Student: The target is a DUF7674 domain-containing protein: MRRKVKQGIYKQMQKFADLTRTMITTGKLDRAKKCFSIVESLYITGNAQTKSAISNVYIYSVSGVLEINHLNIEKLFPNTLKKEYIKQINAS

The starting minibinder is: SIRYVKKLIKKGGRKKGISDDNIDFFLINIMIVLVEEDLEDEVPKLKSSEDIKKLLSKVKSKISHRLKEGGFDDEELRKKLAEAIDEAIEEA

Co-folded model of the target and the binder:
Amino acid sequence: MRRKVKQGIYKQMQKFADLTRTMITTGKLDRAKKCFSIVESLYITGNAQTKSAISNVYIYSVSGVLEINHLNIEKLFPNTLKKEYIKQINAS
Amino acid sequence: SIRYVKKLIKKGGRKKGISDDNIDFFLINIMIVLVEEDLEDEVPKLKSSEDIKKLLSKVKSKISHRLKEGGFDDEELRKKLAEAIDEAIEEA
Repeated sequence: MRRKVKQGIYKQMQKFADLTRTMITTGKLDRAKKCFSIVESLYITGNAQTKSAISNVYIYSVSGVLEINHLNIEKLFPNTLKKEYIKQINAS
Repeated sequence: SIRYVKKLIKKGGRKKGISDDNIDFFLINIMIVLVEEDLEDEVPKLKSSEDIKKLLSKVKSKISHRLKEGGFDDEELRKKLAEAIDEAIEEA
């Protein structure tokens, strides 16, 4: 059960990212921004696996679609997600 | 508020002896349901215990089917999630 839950956190975070990406590609940016706020709340209070899933799955996937659509990530992401995004850029 | 709903779920899960890893997985799934049901804007407007109980009951009714469709057909995991939501409803 513990290993399935860790895999489940990553899988469900990918589902969340997919929902957010669809909002972005269909022009529903106000809804996407609300998703960013919810995910930030999950990050702040989340365990290590949740933080890792948000950084490696959600931010990675969502920032990619924002970049392809020429959207300003630094204006759209709330502060915690922005910091994690910047860390990813600097680590590459 | 989203933070209050999160606190209720965490408290209910811990009361039932559910691990923090499982609680974080449950929180992610609950937030997905809120977004899919277009309820993310309604959470800040909740004024009473009864409104919060109604929201949590609606989430409970939706989440078991979604987990099964998503490949999380572990009956024990779904039962533990339902127990955590029931305790959150009692605390609301």

All structures and binding outcomes here are computed predictions, not measurements.

The first candidate is F25N+V35Q. Binder Phe25 lies against target Val5, Gly8, Ile9 and Gln12, and Val35 against target Phe16 and Cys35. Is it predicted to be a stronger binder?

Tutor: No, far weaker, so the start remains the working design. No reliable bound arrangement emerges. Polar amides probably suit these largely nonpolar surfaces poorly, though neither substitution can be blamed alone.

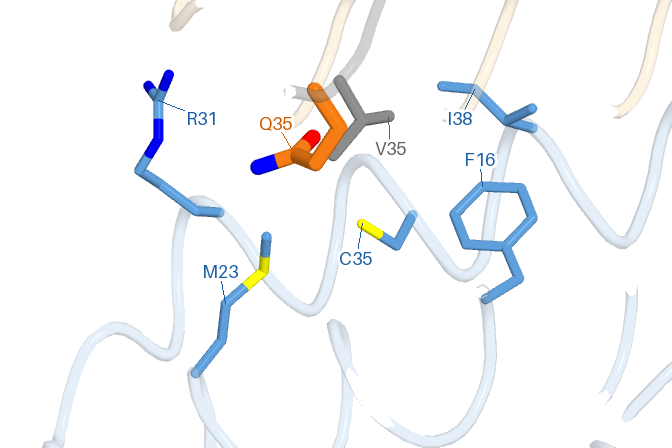
V35Q near target Phe16 and Cys35, with the old side chain gray, the new one orange and target residues blue. The close-ups each come from a single predicted structure, whose polar contacts are dashed; the text counts only contacts that most of the models share.

Student: In D24Q+R66L, binder Asp24 hydrogen-bonds to target Asn47, and Arg66 grazes target Gln12 and Lys15. Does this candidate retain less predicted affinity than the working design?

Tutor: No, it holds more and becomes the working design. Gln24 rests against target Gly46 and Asn47 and hydrogen-bonds to Thr50, while Leu66 leans on target Lys15. Either glutamine's longer reach or removing a positive charge near that lysine could help.

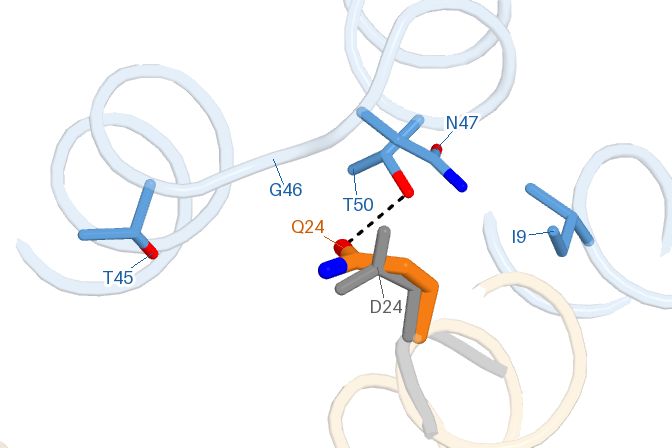
D24Q beside target Gly46, Asn47 and Thr50.

Student: Binder Asp20 and Asn29 hydrogen-bond to target Asn47 and Gln12, respectively. Good or bad for predicted binding: D20L+N29T?

Tutor: Bad. Thr29 keeps its bond but loses packing, and Leu20 finds no lasting partner. Binder Lys6 also loses its hydrogen bonds, so reduced polar contact may be responsible.

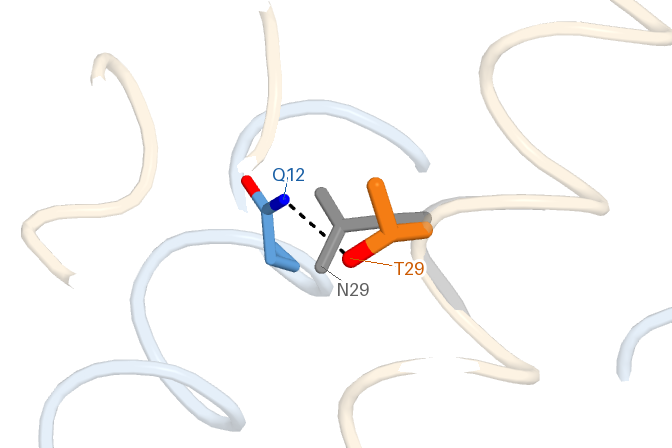
N29T beside target Gln12.

Student: Binder Asn22 skims target Val5, while Glu40 forms a salt bridge with target Arg31 and touches Lys34. Is N22I+E40I modelled as a stronger binder?

Tutor: No, about the same, so it is set aside. Ile22 meets target Val5, and Ile40 meets target Lys34 and Ile38. The added packing may just offset the lost salt bridge.

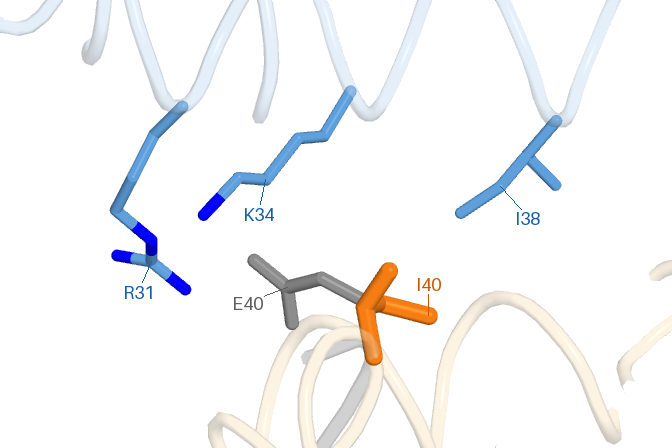
E40I among target Arg31, Lys34 and Ile38.

Student: M31Y+E40D changes that same glutamate, plus binder Met31, which nestles against target Phe16, Ile38 and Leu42. Is it expected to retain less affinity?

Tutor: Yes, less. Tyr31 has the same neighbours, and Asp40 keeps the salt bridge but leaves target Lys34. That loss, or a rigid, polar-tipped ring in a nonpolar patch, may explain it.

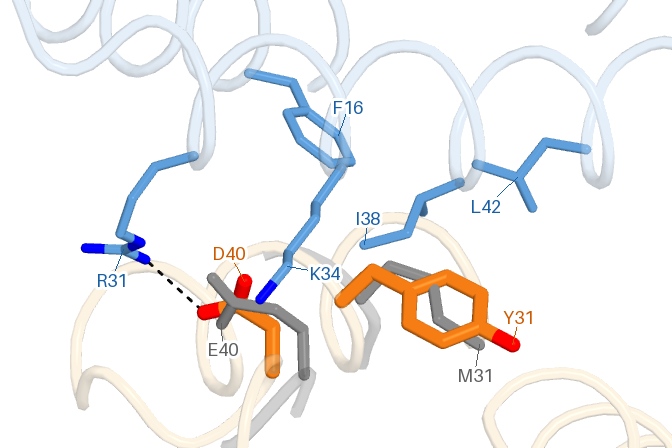
M31Y+E40D with target Phe16, Arg31, Lys34, Ile38 and Leu42.

Student: Binder Gln24 bonds to target Thr50, and Ile28 sits against target Ile9, Gln12 and Met13. Good or bad for modelled binding: Q24R+I28V?

Tutor: Very bad. Arg24 touches only target Asn47, and Val28 trades target Gln12 for Leu42. The missing hydrogen bond and valine's smaller volume could both contribute.

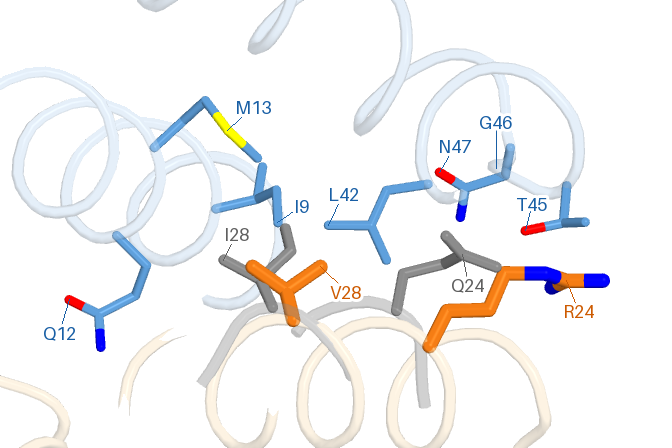
Q24R+I28V near target Ile9, Met13, Leu42 and Asn47.

Student: In the binder's loops, Asp38 pairs with target Arg31, and Phe72 touches target Gly8, Lys11 and Gln12. Is D38Y+F72Y predicted to bind more strongly?

Tutor: No, about as well, and it isn't kept. Tyr38 has no consistent contact, and Tyr72 only brushes target Val5. New hydrogen bonds from binder Glu69 to target Lys11 and Gln12 may compensate.

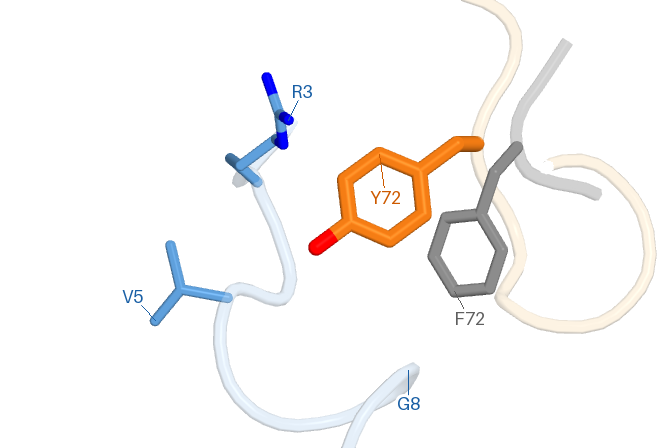
F72Y near target Val5 and Gly8, with the old binder overlaid on the new pose.

Student: K6F+E40I replaces binder Lys6, hydrogen-bonded to target Ser41 and Thr45, and Glu40, paired with target Arg31. Does it retain less computed affinity?

Tutor: No, it holds more, and both substitutions carry forward. Phe6 covers target Ile38, Ser41 and Leu42, while Ile40 meets target Lys34, Cys35 and Ile38. The binder's first and third helices probably bury more nonpolar surface this way. E40I was neutral alongside N22I, which points toward Phe6 without isolating it.

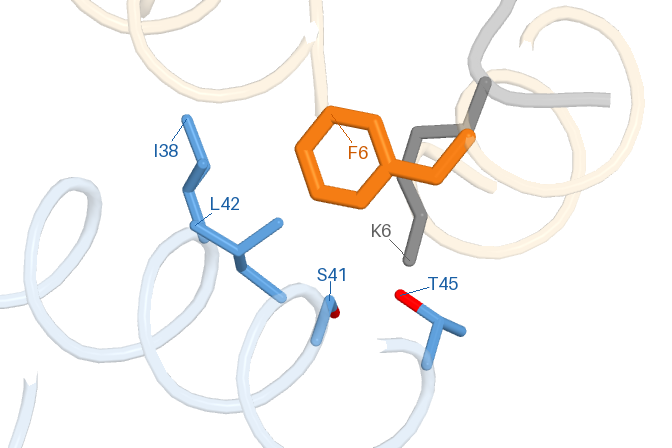
K6F beside target Ile38, Ser41, Leu42 and Thr45.

Student: Binder Ile32 fits against target Gln12, Lys15 and Phe16. Good or bad for predicted binding: I32W?

Tutor: Bad. Trp32 exchanges target Gln12 for Leu19, and binder Glu36 loses its salt bridge to target Lys15. The large ring seems to unsettle its neighbours.

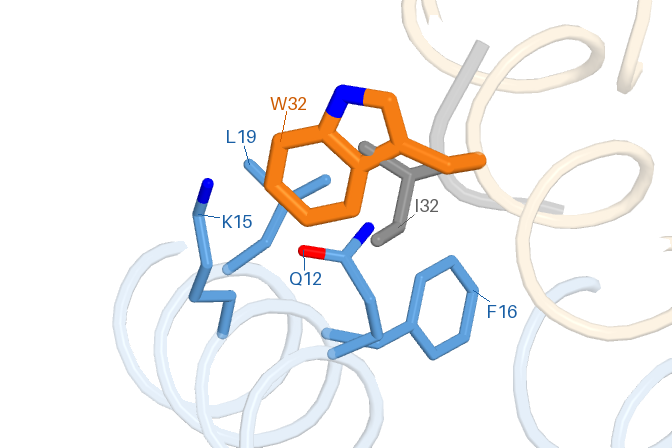
I32W among target Gln12, Lys15, Phe16 and Leu19.

Student: The backbone of binder Gly70 hydrogen-bonds to target Lys11. Is G70P expected to be a stronger binder?

Tutor: No, about equal, so glycine stays. Pro70 scarcely reaches that lysine, while binder Phe25 and Asn29 gain contact with target Gln12. The bond appears dispensable.

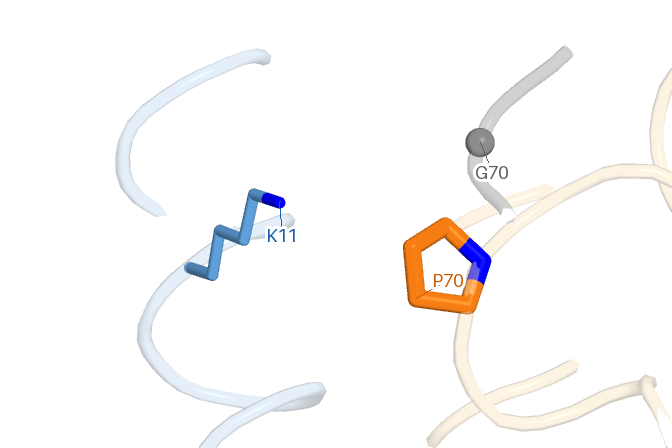
G70P near target Lys11, with the old binder overlaid on the new pose.

Student: Binder Ile28 contacts target Ile9, Gln12 and Met13, whereas Leu34 just grazes target Ile38. Does I28R+L34T retain less predicted affinity?

Tutor: Yes, it retains less. Arg28 keeps those neighbours and adds hydrogen bonds to target Gln12 and Thr50, while Thr34 stays peripheral. Burying a charge may cost more than the bonds repay, and threonine may weaken the helix.

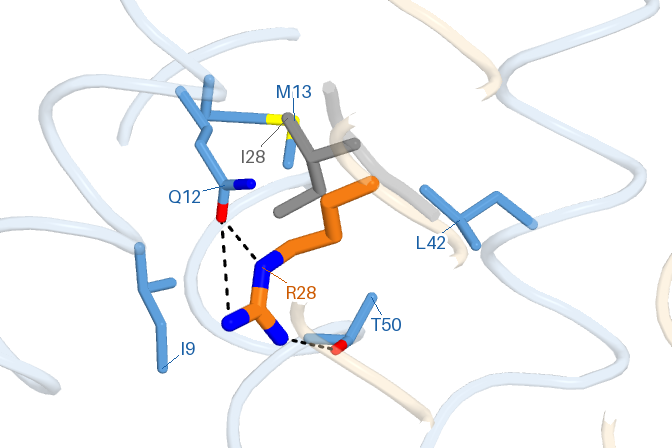
I28R among target Ile9, Gln12, Met13 and Thr50.

Student: I28F+V35I changes that isoleucine along with binder Val35, now against target Phe16, Leu19 and Met23. Good or bad for computed binding?

Tutor: Very bad. Phe28 additionally reaches target Leu42 and Thr50, but Ile35 loses target Met23, and binder Gln24 loses a bond to the backbone of target Asn47. Extra bulk may keep the helix from seating properly.

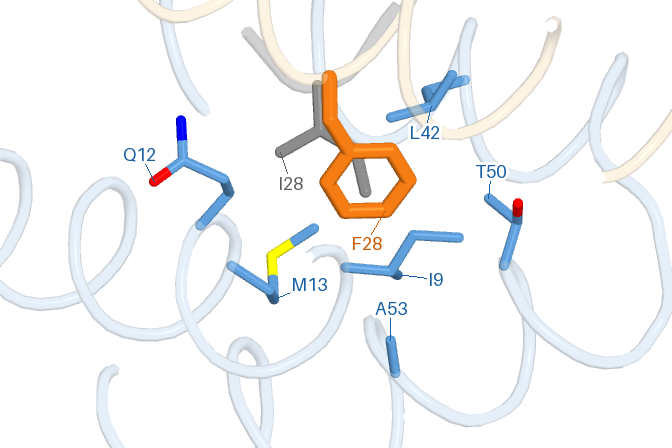
I28F among target Ile9, Met13, Leu42 and Thr50.

Student: Binder Asn22 touches target Val5, and Ile32 rests on target Gln12, Lys15 and Phe16. Is N22V+I32Q predicted to be stronger?

Tutor: No, weaker. Val22 keeps its contact, but Gln32 only skims its patch, and binder Glu36 again loses its salt bridge. Losing nonpolar packing at position 32 is a plausible cause.

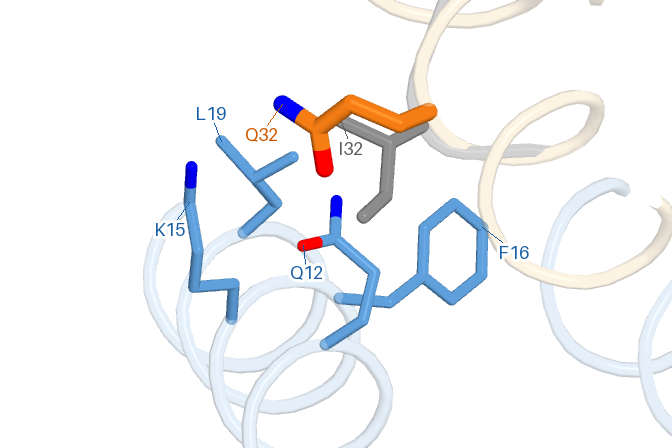
I32Q near target Gln12, Lys15, Phe16 and Leu19.

Student: Binder Asp21 hydrogen-bonds to target Asn47, and Leu66 now only brushes target Gln12 and Lys15. Does D21Q+L66E retain less modelled affinity?

Tutor: No, about the same, and it isn't adopted. Gln21 bonds to target Gln49, while Glu66 bonds to target Gln12 and forms a salt bridge with Lys15. Such polar pairs may gain little because they replace interactions with water.

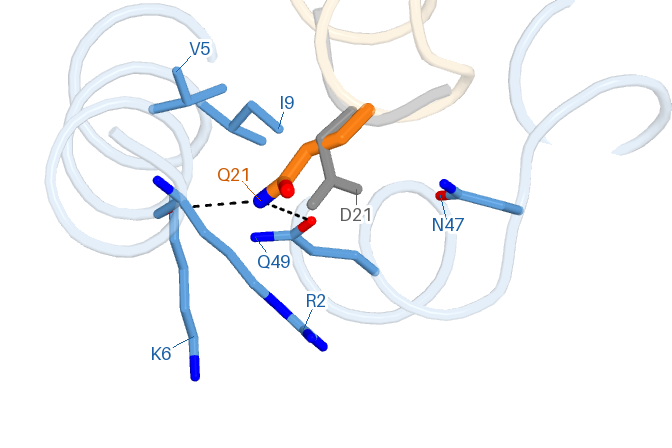
D21Q near target Asn47 and Gln49.

Student: Binder Met31 spans target Phe16, Ile38, Val39 and Leu42. Good or bad for predicted binding: M31A?

Tutor: Neither, and methionine stays. Ala31 reaches only target Phe16. The contacts don't explain why so much packing can go at so little cost.

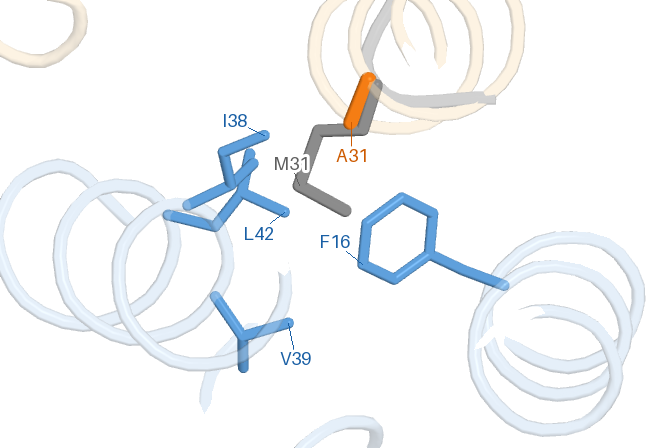
M31A facing target Phe16, Ile38, Val39 and Leu42.

Student: R3K+M31A repeats that substitution and changes binder Arg3, which lies along target Ile44 and Thr45. Is it computed to be stronger?

Tutor: No, about the same, so the working design stands. Lys3 keeps only target Ile44, and Ala31 only target Phe16. Both positions seem to tolerate shortening.

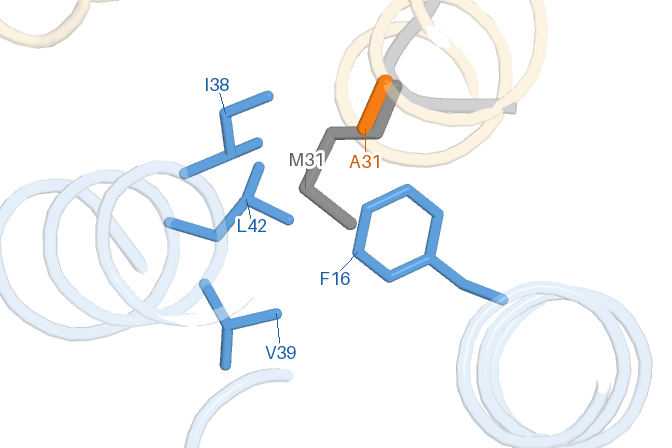
M31A, from R3K+M31A, near target Phe16, Ile38, Val39 and Leu42.

Student: Binder Phe25 currently covers target Val5, Gly8 and Ile9. Does F25L retain less predicted affinity?

Tutor: No, it holds more and becomes the working design. Leu25 settles against target Gly8, Ile9 and Gln12. Leucine probably fits this stretch of helix better than the ring does, while keeping the nonpolar character that asparagine lacks.

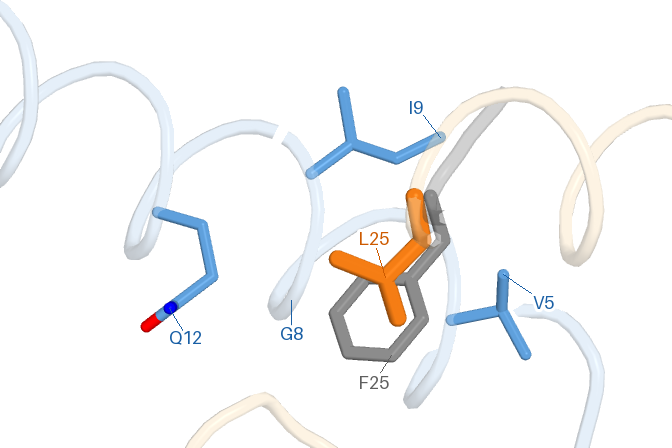
F25L beside target Val5, Gly8, Ile9 and Gln12.

Student: Binder Arg3 touches target Ile44 and Thr45, while Gln24 touches target Gly46 and Asn47 and bonds to Thr50. Good or bad for expected binding: R3K+Q24N?

Tutor: Neither, so it isn't kept. Lys3 preserves both contacts, and Asn24 bonds to target Thr50 and the Asn47 backbone. Either amide apparently serves here, so reach alone may matter little.

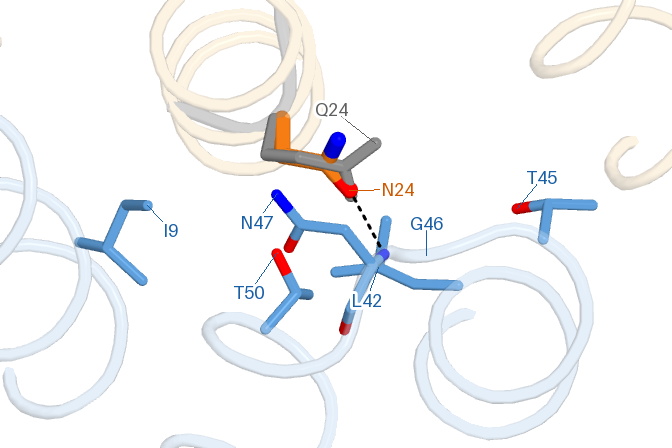
Q24N beside target Gly46, Asn47 and Thr50.

Student: Which design comes out best overall?

Tutor: The one carrying K6F+D24Q+F25L+E40I+R66L, which has a confidently modelled interface and is predicted to bind far better than the start.

Its sequence is: SIRYVFKLIKKGGRKKGISDDNIQLFLINIMIVLVEEDLIDEVPKLKSSEDIKKLLSKVKSKISHLLKEGGFDDEELRKKLAEAIDEAIEEA

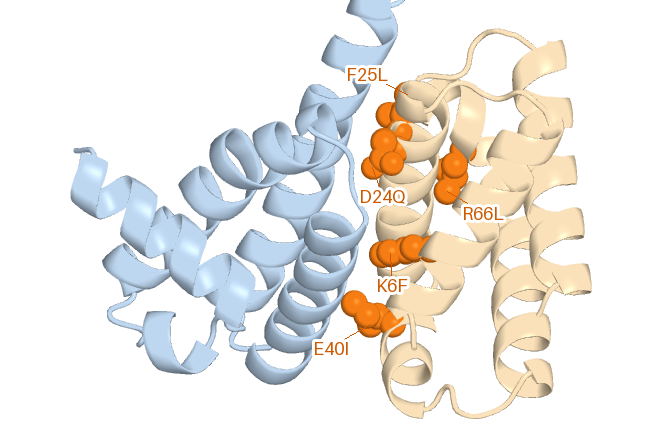
The final complex, with the target pale blue, the binder pale orange and side chains differing from the start as orange spheres.

Student: What does this target want from a binder?

Tutor: The predictions favor medium-sized aliphatic side chains along the binder's second helix: Leu25, Ile28, Ile32 and Val35, facing the target from Gly8 to Met23. Single substitutions support leucine over phenylalanine at 25 and isoleucine over tryptophan at 32, while the evidence for 28 and 35 comes only from pairs.

Beside that core, they favor nonpolar Phe6 and Ile40 together around target Ile38, and an amide at binder position 24 bonding to target Thr50, although Gln24's gain is shared with Leu66. Binder position 31 accepts alanine, and positions 3, 21, 38, 66, 70 and 72 look tolerant of the substitutions tried.

They disfavor candidates that put polar or charged groups into the aliphatic core, enlarge its side chains or shrink Ile28. Extra contacts alone are a poor guide, since the modelled binding seems to depend more on each core side chain having a suitable size and chemistry.